The target was the Fur-regulated basic protein FbpA from Oceanobacillus: MNLRRTEQNLMLAVIKRNLEKGYVTEDQTRWLVQELQKMQDQLERQINHEEYLLEELQKRGWPEGIF

The starting design was a 94-residue minibinder: MSREERREILKKLKDAVEKDEKNLSEEELEEILEDIEEYEEIEEEGAEAILKKIEILRRIYEPFLENGISAEAAKLFQELLVDVLEEMSKIESS

In silico complex, binder last:
């Protein structure tokens, strides 16, 4: 998996530990919101790709071996 | 987090925001409460639900960033941010 997922998991662990202690920081909140914005972009691209594939399948039918 | 835990966090966030008269105008408060209720109404799961949740949380964040909020509200908001990030991670894994 890529370096970004590893860094995300490390930062999440820190944030969750701080939340258990009742600590929050503006920097950590901003980081979370920025990560969510990146995930929003990722998910929109994935949905658009799936819509494209569904349109191609309506024209041609399911390719053999897709499952 | 469980659906019950999420409902509890949203209830506490509404209470915390309502008490935060020092930082939020009446107009900002009304908008944030409406966004929290919209978030609470999302019962489905999957990619479309996650997109709705992210959009709502980004709208709530704007007045929090500009004006500040209580420590209690900030903690509860972070818990929701972590919740959504973890939901997305489950989709990426499947």
């Amino acid at each position: 998996m890529n370096l970004r997922r590893t860094e995300q998991n490390l930062m999440l662990a820190v944030i969750k530990r701080n939340l258990e202690k009742g600590y929050v920081t503006e920097d950590q909140t901003r980081w979370l919101v920025q990560e969510l914005q990146k995930m929003q972009d990722q998910l929109e691209r994935q949905i658009n790709h799936e819509e494209y594939l569904l349109e191609e399948l309506q024209k041609r039918g399911w390719p053999e071996g897709i499952f | 987090m469980s659906r019950e835990e999420r409902r509890e966090i949203l209830k506490k966030l509404k209470d915390a925001v309502e008490k935060d008269e020092k930082n939020l105008s009446e107009e900002e408060l009304e908008e944030i409460l409406e966004d929290i209720e919209e978030y609470e109404e999302i019962e489905e799961e999957g990619a479309e639900a996650i997109l709705k949740k992210i959009e709502i949380l980004r709208r709530i964040y704007e007045p929090f960033l500009e004006n500040g909020i209580s420590a209690e509200a900030a903690k509860l908001f972070q818990e929701l941010l972590v919740d959504v990030l973890e939901e997305m991670s489950k989709i990426e894994s499947s």

The site was a mostly helical surface of the target, where Leu19, Leu32, Val33, Leu36, Met39 and Leu43 lay among polar residues such as Lys16, Thr29, Gln37 and Gln40, beside a loop from Gly22 to Val24. The binder faced it with its third and fourth helices. All structures and binding effects were computational predictions, with no experimental measurement behind them.

The first mutant was Y61Q/M88L. Binder Tyr61, in helix 3, had rested on target Thr29 and Val33, and Met88, in helix 4, on Met39 and Leu43. The predicted strength of binding shrank greatly, and no reliable pose emerged. Losing the aromatic ring or the methionine's reach could have been responsible.

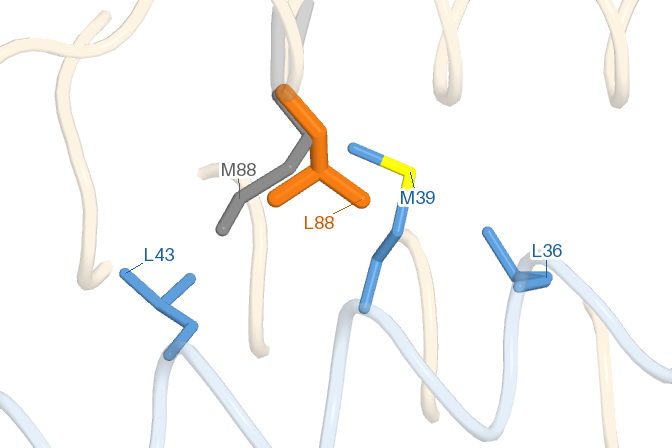
M88L with target Leu36, Met39 and Leu43; close-ups show the old side chain in gray, the new in orange and target residues in blue. Only one of the repeated predictions is pictured each time, with dashes for its possible hydrogen bonds; the text follows the consensus of the predictions, so the two can differ.

Y61I/L85Y changed the same tyrosine along with binder Leu85, which had touched target Gln8, Leu12 and Leu36. The model said the pair greatly weakened the interface, and it could not place the binder with confidence. Tyrosine may have been too bulky at 85, although its effect was not isolated.

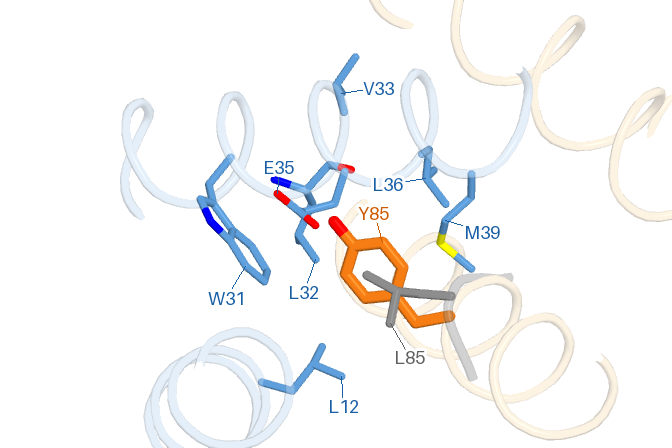
L85Y, overlaid on the earlier pose, with target Leu12, Leu36 and Met39.

Y61G/Q78M removed the side chain at 61 and replaced binder Gln78, which had lain against target Leu19, Val24 and Leu32 while hydrogen bonding to Thr29 and the Thr25 backbone. The model expected much diminished binding, with no dependable pose. Glycine can destabilize a helix and methionine cannot make the amide's hydrogen bonds, so either might have contributed.

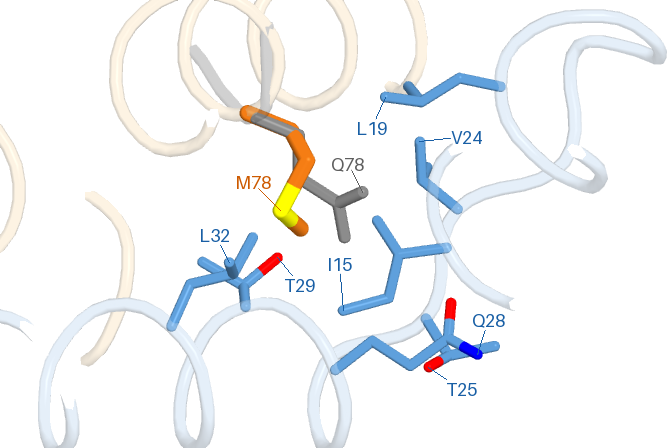
Q78M, overlaid on the earlier pose, with target Val24, Thr25 and Thr29.

R58K altered a helix 3 arginine that had leaned on target Gln37 and hydrogen bonded to Gln40. Binding was expected to be stronger than the starting design's, and this mutant became the running best. Lys58 hydrogen bonded to both glutamines, and binder Glu55 also bonded to Gln40, while Leu85 left Gln8. The slimmer side chain apparently suited this polar patch.

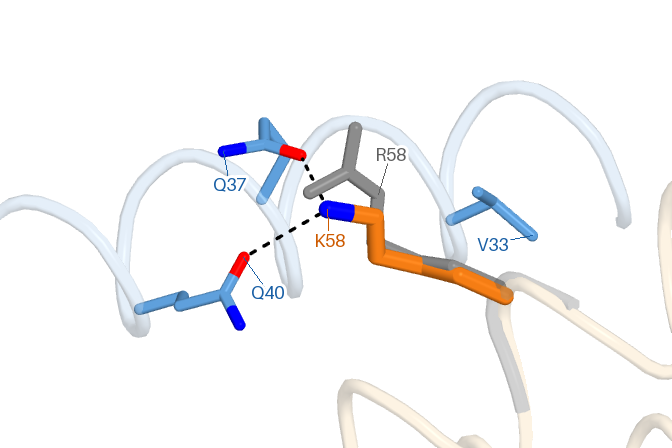
R58K with target Val33, Gln37 and Gln40.

Y61I was then made alone on the Lys58 design, replacing the ring over target Thr29 and Val33. Predicted binding fell sharply. Ile61 reached only Val33, while binder Phe77 lost Thr29 and Leu81 lost Val33. The tyrosine's broad ring probably supported this whole cluster, which would fit the earlier mutants at 61.

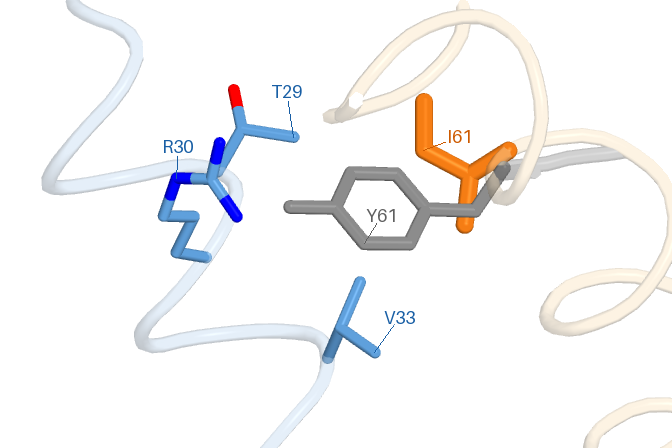
Y61I with target Thr29, Arg30 and Val33.

L57M/K75D changed binder Leu57, which had only grazed target Leu36, and Lys75, which had lain along loop residues Gly22 and Val24. According to the model, the interface was much weaker, and the pose was unresolved. Aspartate lacks the long hydrocarbon stem that lysine offered the loop, a plausible but unisolated cause.

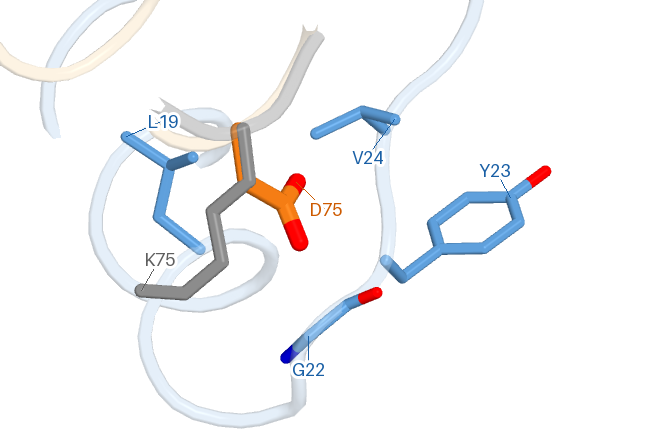
K75D, overlaid on the earlier pose, with target Leu19, Gly22 and Val24.

Y61R/L81I combined another replacement of the tyrosine with a change at binder Leu81, which had nestled against target Leu32, Val33 and Leu36. Expected binding was greatly diminished, and no trustworthy pose was found. Losing Tyr61 might have sufficed, leaving the effect of isoleucine at 81 unknown.

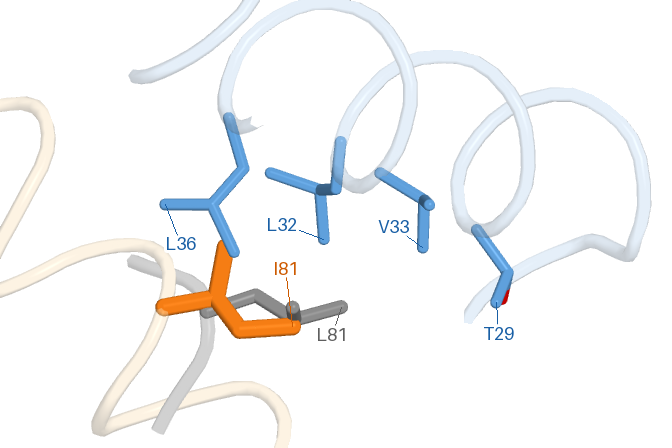
L81I with target Thr29, Leu32, Val33 and Leu36.

Q78I replaced only the glutamine that bonded to target Thr25 and Thr29. Binding was predicted to be far weaker than the running best's, and the binder's placement became uncertain. A branched, nonpolar side chain presumably left those polar groups without a partner, and may have crowded the loop.

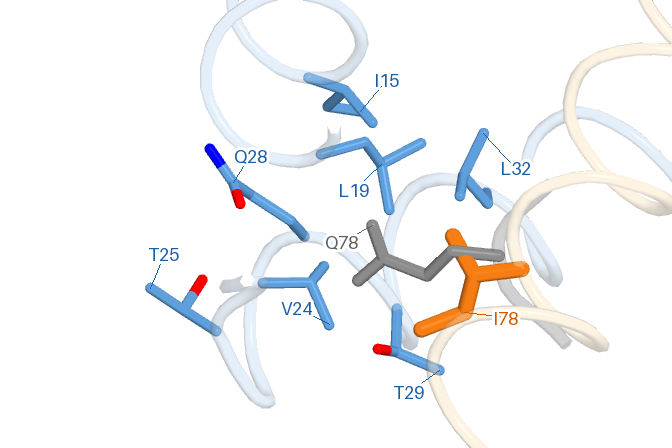
Q78I with target Leu19, Val24, Thr25 and Thr29.

A71M/F77W enlarged two helix 4 residues: Ala71, at the fringe of target Val24, and Phe77, which had covered Thr29. The computed strength of binding shrank greatly, with no credible pose. Crowding was possible at either position, but the two could not be separated.

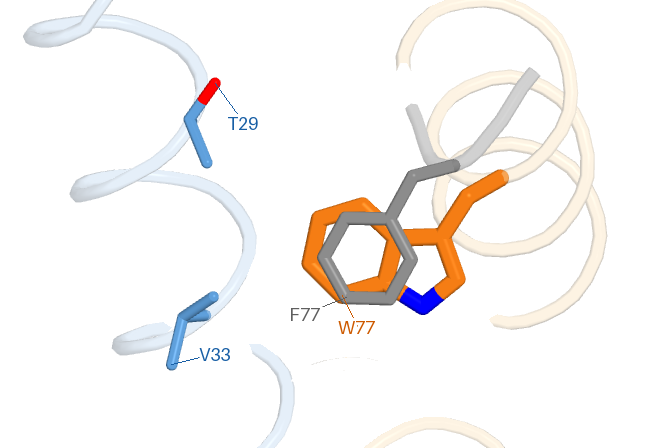
F77W with target Thr29 and Val33.

L85T shortened a binder leucine that, in the running best, touched target Leu12, Glu35, Leu36 and Met39. The model indicated a severely weakened interface. Thr85 kept only Leu12 and Met39. Binder Gln78 gained Ile15 but lost its bond to Thr25, while Leu81 lost Leu36 and Ile50 lost Leu43. Small, polar threonine probably underfilled a hydrophobic space that leucine had fitted.

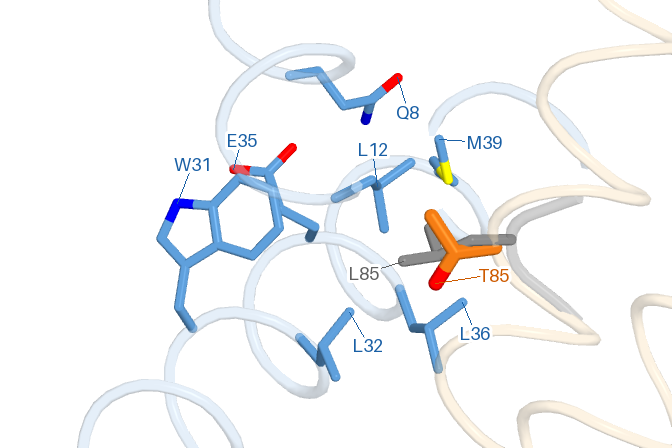
L85T with target Leu12, Glu35, Leu36 and Met39.

Q78F put an aromatic ring in place of the glutamine between target Leu19, Val24 and Thr29. The model expected binding to be heavily diminished and gave no firm pose. As with isoleucine, hydrophobic bulk seemed a poor exchange for hydrogen bonding here.

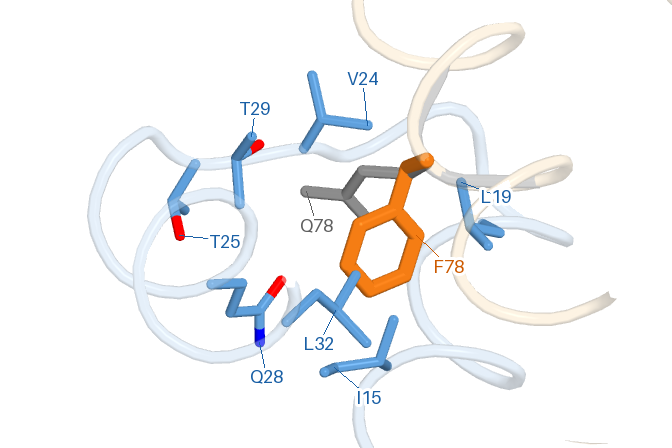
Q78F, overlaid on the earlier pose, with target Leu19, Val24 and Thr29.

L51F enlarged a helix 3 leucine that had sat against target Gln40, Leu43 and Glu44. Expected binding was about on par with the running best's, and Leu51 was retained. Phe51 kept these contacts and reached Ile47, and binder Met88 gained Gln40, but Lys58 lost its bond to Gln40 and Ile50 lost Leu43. The gains and losses may have cancelled.

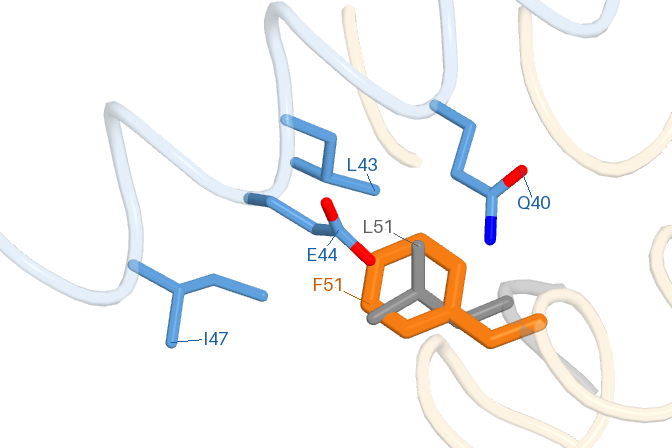
L51F with target Gln40, Leu43, Glu44 and Ile47.

E86G removed the binder glutamate that formed a salt bridge with target Lys16. The predicted strength of binding shrank, though less drastically than in the earlier losses. Gly86 made no lasting contact with the target. The missing charge pair was the likely cause, perhaps compounded by a more flexible helix.

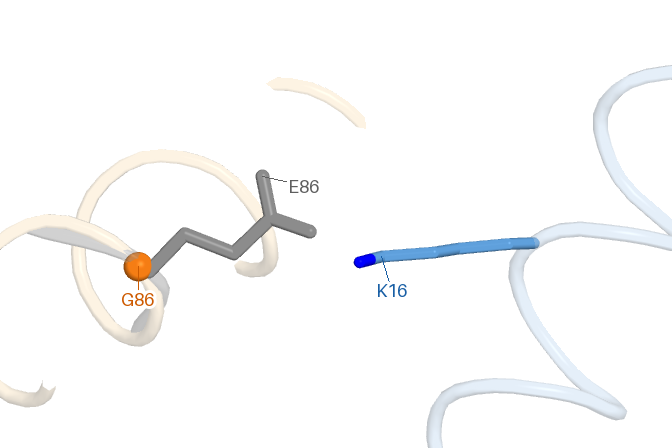
E86G with target Lys16.

L51I/A71R changed the leucine beside target Gln40, Leu43 and Glu44 and the alanine near Val24. The model said the interface was greatly weakened. Ile51 kept the leucine's partners, Arg71 merely brushed Gly22 and Val24, and binder Glu55 came close to target Glu44. Repulsion between these glutamates may have contributed, but the contacts did not fully explain so large a loss.

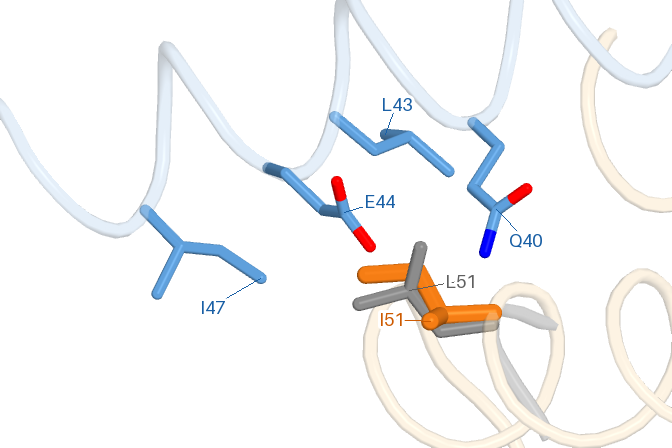
L51I with target Gln40, Leu43, Glu44 and Ile47.

Q78S/E92L shortened the glutamine by the target loop and replaced binder Glu92, which had made a salt bridge with target Arg5 and a hydrogen bond to Gln42. The model expected improved binding, and both substitutions were carried forward. Ser78 touched Val24 and kept the hydrogen bond to Thr29, which none of the nonpolar replacements could have made. Leu92 settled against Met39, Gln42 and Leu43, although binder Ile50 lost Leu43. Extending the hydrophobic face of helix 4 may have helped, but neither substitution could be credited alone.

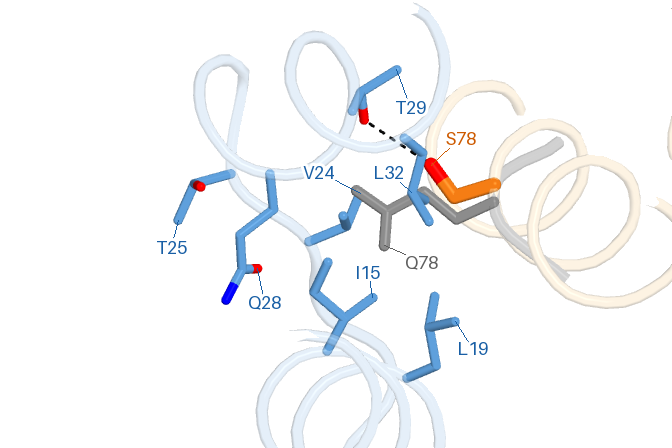
Q78S with target Leu19, Val24, Thr25 and Thr29.

I54A trimmed a helix 3 isoleucine that had touched target Leu36 and Gln40. Binding was expected to be stronger than the running best's, and the alanine was kept. Ala54 touched only Leu36. Binder Ser78 gained Leu19 and Leu85 gained Leu32 and Glu35, while Leu81 lost Leu36 and Met88 lost Leu43. The smaller, helix-favoring residue may have let the helices settle more comfortably against the target.

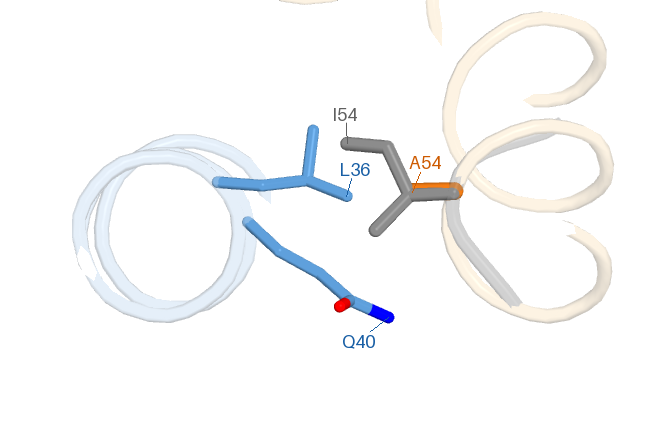
I54A with target Leu36 and Gln40.

The best design overall carried I54A/R58K/Q78S/E92L and was predicted to bind far better than the start, with a confidently modelled interface. Its sequence was: MSREERREILKKLKDAVEKDEKNLSEEELEEILEDIEEYEEIEEEGAEAILKKAEILKRIYEPFLENGISAEAAKLFSELLVDVLEEMSKILSS

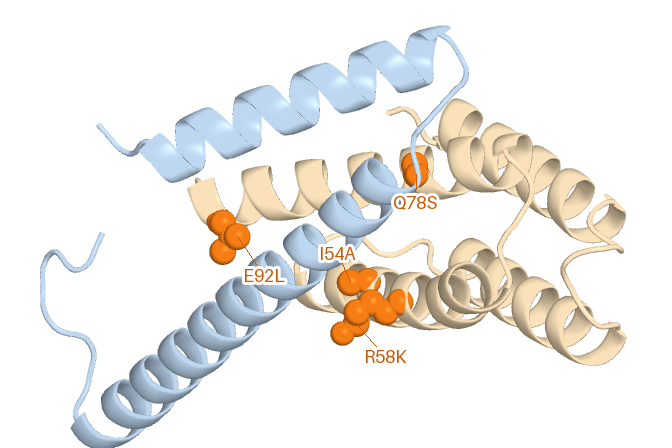
The final complex, with the target in pale blue, the binder in pale orange and the side chains that differ from the start as orange spheres.

The predictions favored a hydrophobic face on binder helix 4, with Leu81, Val82, Val84, Leu85, Met88 and Leu92 covering the target from Leu32 to Leu43. At one end, Tyr61 lay over target Thr29 and Val33 with Phe77 beside it; at the other, leucine or phenylalanine served at 51 against Leu43. Position 54 did better with a small side chain.

Around this core, the predictions favored matched polar groups: binder Lys58 and Glu55 at target Gln37 and Gln40, Glu86 opposite Lys16, and a hydrogen-bonding residue at 78, serine or glutamine, for Thr29. The clearest things to avoid were nonpolar bulk at 78, giving up the aromatic ring at 61, a small polar residue at 85 and loss of the glutamate at 86.